A tyrosine on a helix of the target, a putative phage head-tail adaptor, sat at the centre of the site this antibody Fv was modelled against. All structures and binding outcomes here were computed, not measured.

Target: MKKSVEIKLIKHSGKATDDWGNPISKDEVWTVFAEKMSVGQAEFYRAANQGLKPNFVFEIYAEEFKDADLVICDDVEYTIIRTYQRTLDKLELVCERKVVNVN

Starting Fv: VH: QVELVQSGAEVKKPGESLKISCKGSGYTFDDYFVGWVRQAPGKGLEWMGIIFPGDSVTRYSPSFQGQVTISADKSISTAYLQWSSLKASDTAMYYCATLDLSTGQYDYWGQGTLVTVSS VL: DIALTQPASVSGSPGQSITISCTGTSSDIGGSDGVSWYQQHPGKAPKLMIYDVSNRPSGVSNRFSGSKSGNTASLTISGLQAEDEADYYCSSLDVSLAALVFGGGTKLTVL

Computed backbone of the complex, before any changes:
Amino acid sequence: MKKSVEIKLIKHSGKATDDWGNPISKDEVWTVFAEKMSVGQAEFYRAANQGLKPNFVFEIYAEEFKDADLVICDDVEYTIIRTYQRTLDKLELVCERKVVNVN
Amino acid sequence: QVELVQSGAEVKKPGESLKISCKGSGYTFDDYFVGWVRQAPGKGLEWMGIIFPGDSVTRYSPSFQGQVTISADKSISTAYLQWSSLKASDTAMYYCATLDLSTGQYDYWGQGTLVTVSS
Amino acid sequence: DIALTQPASVSGSPGQSITISCTGTSSDIGGSDGVSWYQQHPGKAPKLMIYDVSNRPSGVSNRFSGSKSGNTASLTISGLQAEDEADYYCSSLDVSLAALVFGGGTKLTVL
Repeated sequence: MKKSVEIKLIKHSGKATDDWGNPISKDEVWTVFAEKMSVGQAEFYRAANQGLKPNFVFEIYAEEFKDADLVICDDVEYTIIRTYQRTLDKLELVCERKVVNVN
Repeated sequence: QVELVQSGAEVKKPGESLKISCKGSGYTFDDYFVGWVRQAPGKGLEWMGIIFPGDSVTRYSPSFQGQVTISADKSISTAYLQWSSLKASDTAMYYCATLDLSTGQYDYWGQGTLVTVSS
Repeated sequence: DIALTQPASVSGSPGQSITISCTGTSSDIGGSDGVSWYQQHPGKAPKLMIYDVSNRPSGVSNRFSGSKSGNTASLTISGLQAEDEADYYCSSLDVSLAALVFGGGTKLTVL
């Protein structure tokens, strides 16, 4: 099932410093529209053999990706575990829901 | 015309081994997963596992892991379900089915293989 | 024991619409769109009616439709006909188990 959704992409930059040399976090956050799609069963079963558990695929315009490492959709955070460029214009982000571990 | 033809019915005793087959035709066997589904008499469907014949990637339901072996021989377009030692509780209808994971457009089922295990 | 919950039976009259529910958890119905529905007539193999929540394979009547909300998927059959009398099973990918799970099945009776 395809569904047009708004997602936030997050890119965690390397360490940065202010003018006095103090470390600061440098994240880039931007919003794009995506098609939210099912994970194909081939991807699902092969990812399972690697210990990965993909939930959804988000299709975006490739130029909007900017090497993001996280997706937020409907306030749920996802790790991008694989990208696949379907066409010159379109990129698929295979995503796994982040699990909060409370050991 | 996609077709899955399963081997014939089996009557076995507990402790015997068994290997049943599912032969595909009318499509590129290597490009489709083959799944196995059990249905005990009068009961619902249970997913047992799946194999991708192109690279032999195999996944089992936790309920069947270690209980059966799923394999395929792509040179003859055939998938297999195998027990090393049958139990009476293995009495069921066993279906194979193709799952087109690239397009999601086809799901074809074999006719079923009835396996009866009784002392 | 890892089964999606369906009502044991539903019934309807010819021409009516009926809905069969399939309730799971956030790891299956709620965790992906890998939800399918199968029809099984007595003595026959199951037939795929709906995949990926709402898609119909070629040759399946548009009287069959699927949807989901949260952890519950639904199959709706409109314009009920006598030949729709069968057992209906939902299935879902379960992301936590990395497996497929079936519902317990629903017997549809057309009165």

Numbering runs sequentially along each chain. Antibody residues are marked heavy or light; unmarked residues belong to the target.

That tyrosine, Y45, lay against heavy F33, heavy W47, heavy I50 and heavy R59. Its neighbour R46 met heavy F52 and formed a salt bridge with heavy D55. Light L93 rested on Q41 and F44, while other light-chain residues reached S38, K53, N55 and F56. This starting design was the first baseline.

## Design 1: light 98 and 99

A to G at light position 98, with A to E at light position 99, lowered predicted affinity. Both alanines had grazed F44, and light A98 also brushed Y45 and A48. The variant could not be placed reliably on the target. A carboxylate beside an aromatic patch may have been costly, but this pair could not separate the mutations.

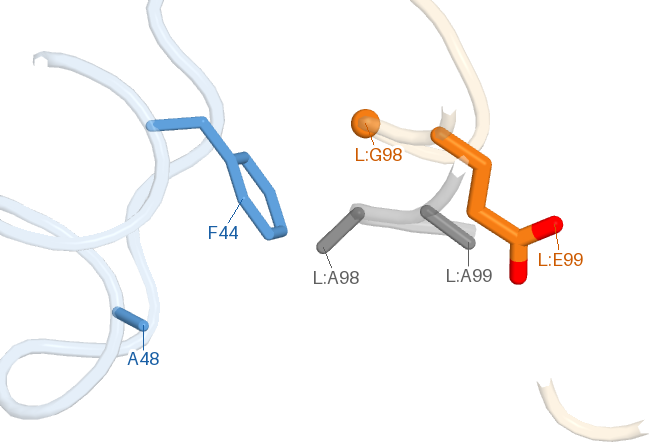
Light A98G and A99E near target F44 and A48, with old side chains gray, new ones orange and target residues blue. These views use one predicted model apiece and draw its polar contacts as dashes; the text follows the consensus of the predictions, so the two can differ.

## Design 2: light 34

G to E at light position 34 left predicted affinity about the same. The glycine had made no consistent target contact, which may explain the tolerance, although the variant's binding geometry was uncertain.

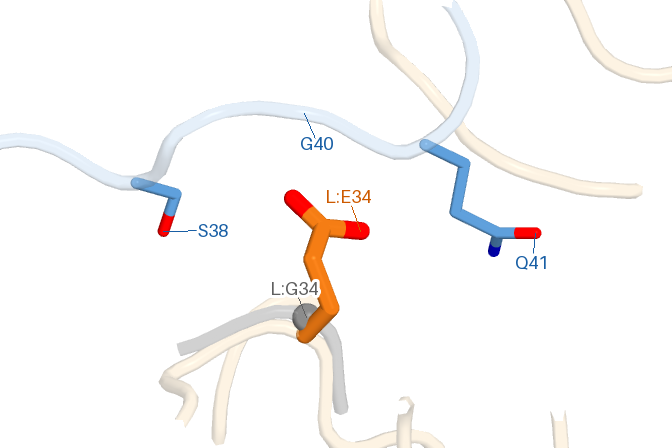
Light G34E with target S38, G40 and Q41.

## Design 3: light 34 and 99

Combining G to E at light position 34 with A to E at light position 99 gave a poorer predicted binder. No dependable arrangement emerged. Since light E34 alone had been neutral, suspicion fell on the glutamate replacing the alanine beside F44.

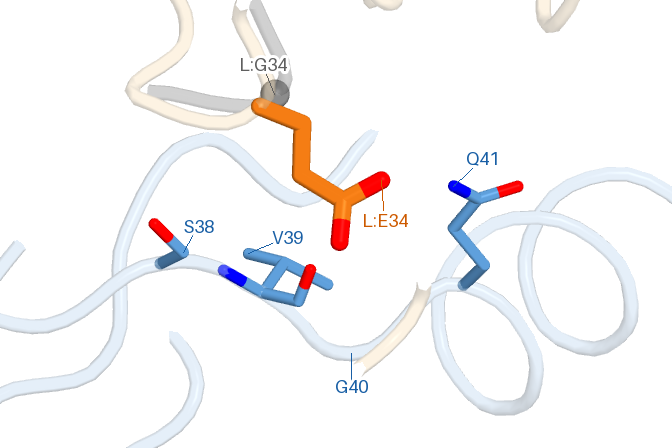
Light G34E, overlaid on the baseline pose, with target S38, V39, G40 and Q41.

## Design 4: light 99

With only A to E at light position 99, predicted affinity fell. This mutation was therefore enough to do harm. Its new contacts were unresolved, but the edge of F44 plausibly suited a small methyl group better than a longer, charged side chain.

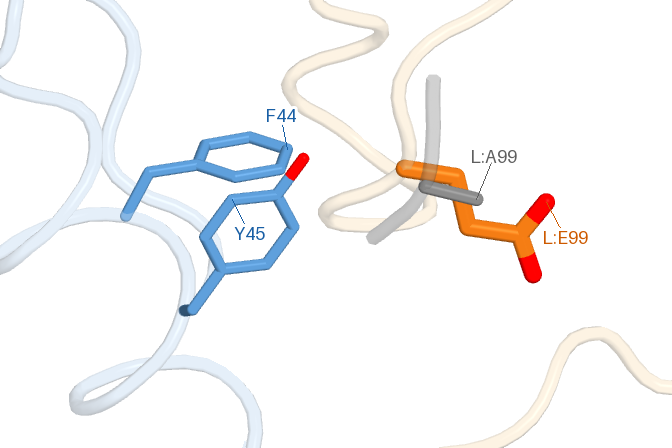
Light A99E, overlaid on the baseline pose, with target F44 and Y45.

## Design 5: light 32

The variant with S to K at light position 32 was predicted to bind more weakly. Serine had just reached N55 and F56, and the lysine could not be located with confidence. Its length or its positive charge could have been responsible.

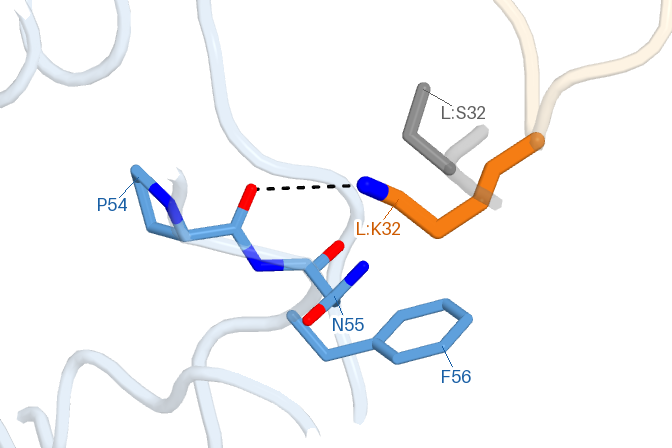
Light S32K with target P54, N55 and F56.

## Design 6: light 32

S to W at light position 32 made little difference to predicted affinity. Whether the ring extended serine's faint contacts with N55 and F56 was unclear. Still, tolerance of something so large suggested that lysine's problem had been its charge or flexibility more than its size.

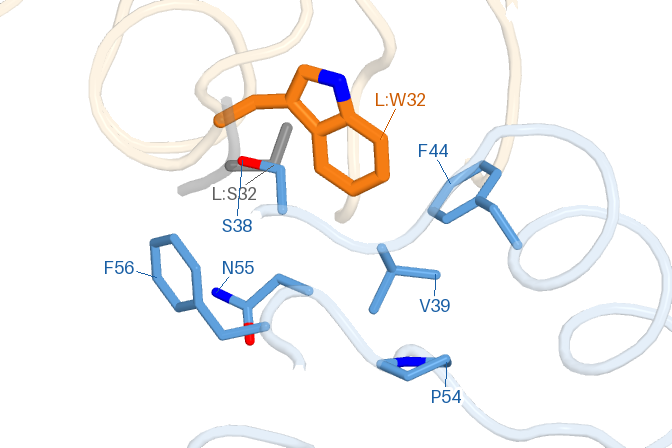
Light S32W with target residues including F44, P54, N55 and F56.

## Design 7: heavy 50 and light 55

Predicted affinity was lower after I to E at heavy position 50 and N to L at light position 55. Heavy I50 had pressed against Y45, whereas light N55 had only skimmed M1. Putting a charge into the tyrosine's largely hydrophobic pocket seemed the likelier cause, but there was no trustworthy model and neither mutation was isolated.

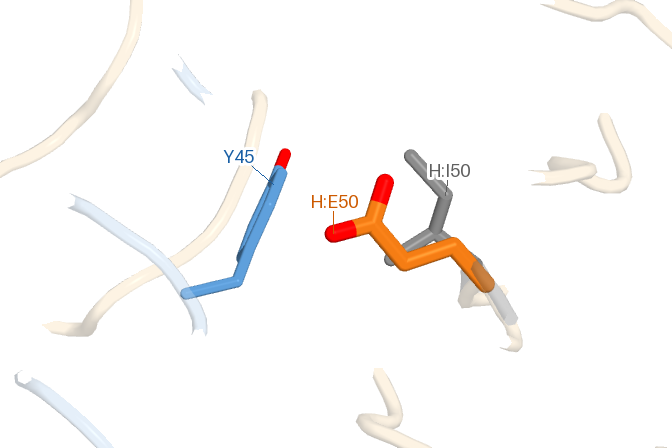
Heavy I50E, overlaid on the baseline pose, with target Y45.

## Design 8: heavy 50

I to H at heavy position 50 produced a poorer predicted binder. The histidine's contacts could not be established. With both polar replacements faring badly, the simplest inference was that Y45 preferred an aliphatic surface here.

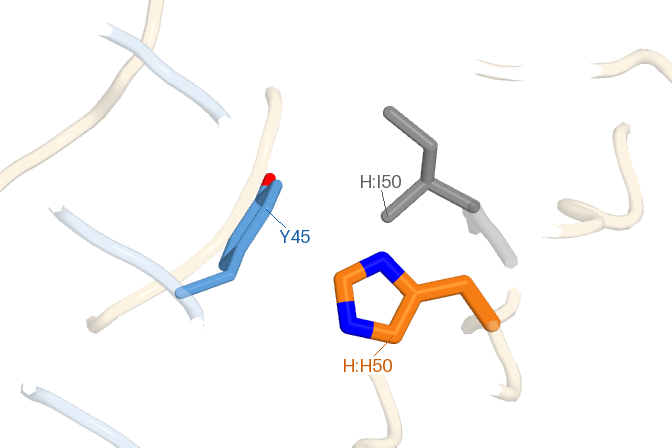
Heavy I50H with target Y45.

## Design 9: light 52 and 95

D to I at light position 52, together with V to I at light position 95, reduced predicted affinity. The aspartate had lightly touched M1 and S38, and the valine had leaned on K53. Losing a polar group near S38 or crowding K53 might have mattered, but the modelled complex was too uncertain to tell.

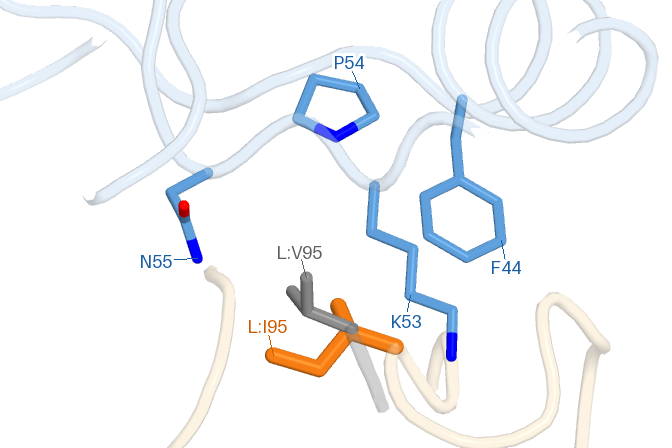
Light V95I with target F44, K53, P54 and N55.

## Design 10: light 93

After L to W at light position 93, the Fv was predicted to bind more weakly. Leucine had fitted against Q41 and F44. No convincing placement was found for the variant; the rigid indole may have been too large for a space that leucine already filled.

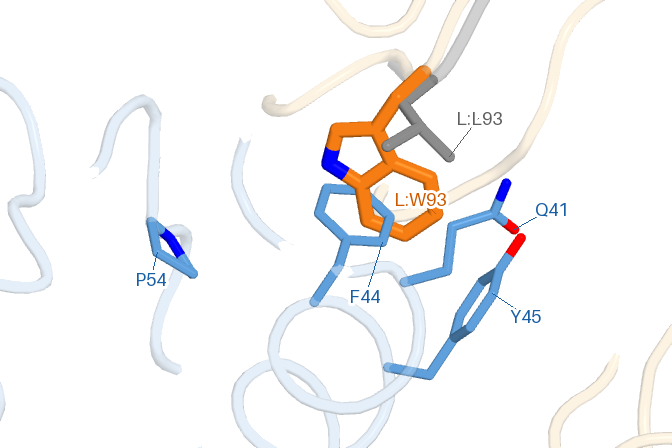
Light L93W, overlaid on the baseline pose, with target Q41, F44, Y45 and P54.

## Design 11: light 55 and 95

Predicted affinity held roughly steady with N to T at light position 55 and V to Y at light position 95. Threonine lost the faint contact with M1, while tyrosine exchanged valine's contact with K53 for packing against F44, P54 and N55. Elsewhere, heavy L99 settled against Q41, heavy G104 made a backbone hydrogen bond to Q41, and light S32 closed up on F56. The added contacts brought no clear net benefit, so the baseline stayed.

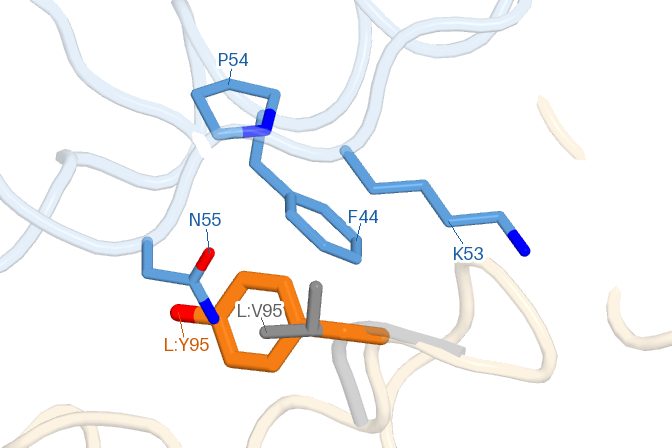
Light V95Y with target F44, K53, P54 and N55.

## Design 12: light 55 and 95

N to I at light position 55 plus V to G at light position 95 made a poorer predicted binder. Glycine removed the side chain that had met K53 and may have loosened its loop. The new geometry was unreliable, however, and the isoleucine replacing the asparagine near M1 could have shared the blame.

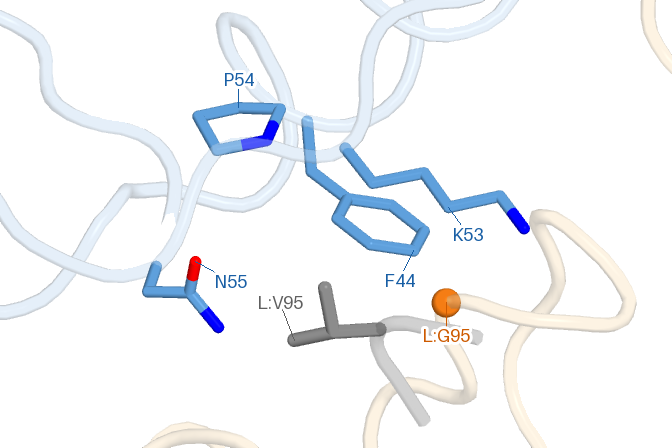
Light V95G with target F44, K53, P54 and N55.

## Design 13: heavy 99

With L to P at heavy position 99, predicted affinity rose sharply, and this became the baseline. Leucine had only grazed Q41, and proline made no persistent target contact. The differences appeared elsewhere: heavy F33 gained packing against Q41, and heavy F52 against A42 and Y45, while heavy R59 lost its packing on Y45. Proline restricts backbone rotation, so it may have shaped CDR-H3 in a way that seated those aromatic rings better on the helix.

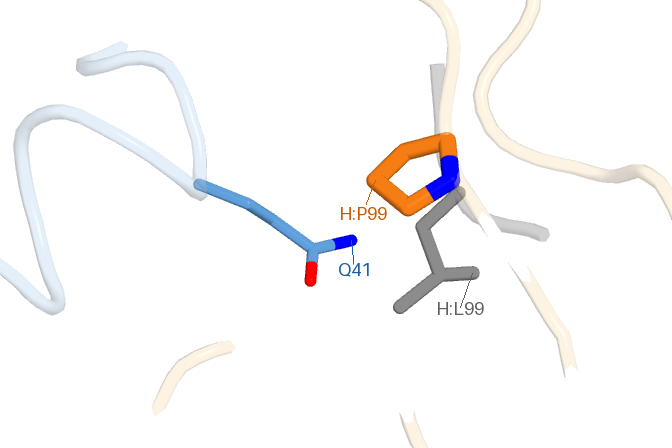
Heavy L99P with target Q41.

## Design 14: heavy 53 and light 98

Adding P to F at heavy position 53 and A to G at light position 98 gave a better predicted binder, and both joined heavy P99 in the baseline. Heavy position 53 had no stable target contact before or after, and light G98 brushed F44, Y45 and A48 as alanine had.

Around them, heavy D31 gained a salt bridge with R46, while heavy R59 and the heavy T58 backbone formed hydrogen bonds to N49. Light V95 released K53 and N55, and light S96 lost its backbone hydrogen bond to K53. Altered loop shapes may have shifted the grip toward the helix, but neither mutation could be credited alone.

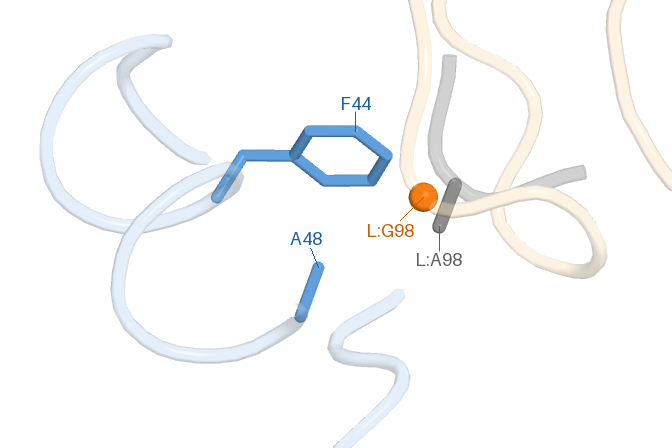
Light A98G with target F44 and A48.

## Design 15: light 95 and 99

V to Y at light position 95 with A to I at light position 99 lowered predicted affinity relative to the new baseline. Tyrosine kept the F44 packing that valine now had and added K53. Isoleucine grazed Y45 as well as F44, and heavy G104 gained a backbone hydrogen bond to Q41. These contacts did not explain the decline. Light Y95 had been tolerated in another background, which tentatively pointed to bulk at light position 99.

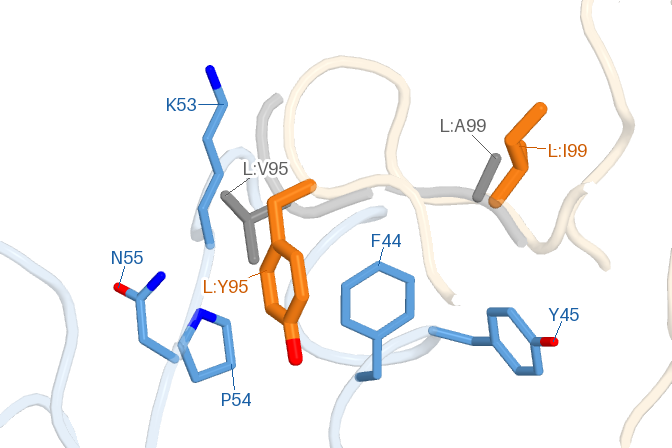
Light V95Y and A99I with target F44, Y45, K53, P54 and N55.

## Design 16: heavy 59

R to T at heavy position 59 left predicted affinity essentially unchanged and was not kept. Arginine had lain along Y45 and A48 and hydrogen-bonded to N49. Threonine only just reached Y45 and N49, and the heavy T58 backbone bond to N49 disappeared too. These interactions apparently contributed little on balance, which cast doubt on N49 as the source of design 14's gain.

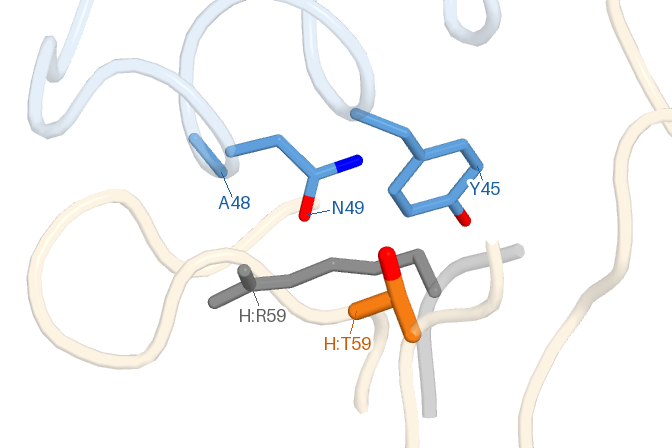
Heavy R59T with target Y45, A48 and N49.

## What the predictions favored

Design 14 was the best overall, carrying heavy P99, heavy F53 and light G98. It was predicted to bind far more tightly than the start, with moderate confidence in its modelled interface.

Final Fv: VH: QVELVQSGAEVKKPGESLKISCKGSGYTFDDYFVGWVRQAPGKGLEWMGIIFFGDSVTRYSPSFQGQVTISADKSISTAYLQWSSLKASDTAMYYCATPDLSTGQYDYWGQGTLVTVSS VL: DIALTQPASVSGSPGQSITISCTGTSSDIGGSDGVSWYQQHPGKAPKLMIYDVSNRPSGVSNRFSGSKSGNTASLTISGLQAEDEADYYCSSLDVSLGALVFGGGTKLTVL

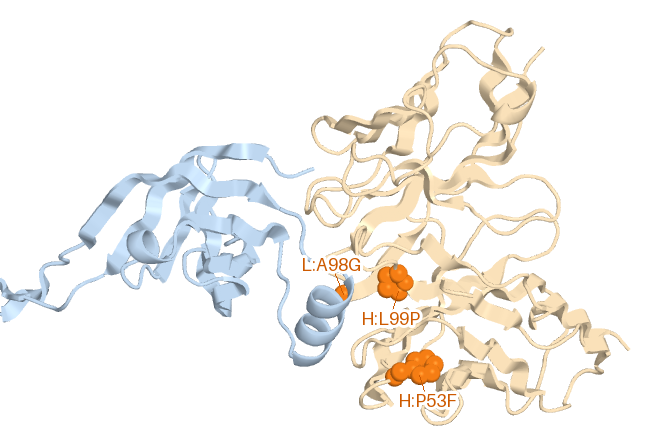
The final complex, with the target pale blue, the binder pale orange and side chains differing from the start as orange spheres.

The predictions favored a hydrophobic, largely aromatic pocket around Y45, built from heavy F33, heavy W47, heavy I50 and heavy F52, with acidic heavy D31 and heavy D55 pairing with R46. Medium-sized aliphatic side chains at light positions 93 and 95 covered F44. Polar groups lined the rim, where heavy Q105 bonded to Q41, light D52 to S38, light N55 to the M1 backbone and the light G31 backbone to N55.

The gains came from loop positions with little direct contact: proline at heavy 99, then phenylalanine at heavy 53 together with glycine at light 98. The predictions argued against polar residues at heavy 50, tryptophan at light 93, lysine at light 32, and glutamate, or possibly any bulky residue, at light 99.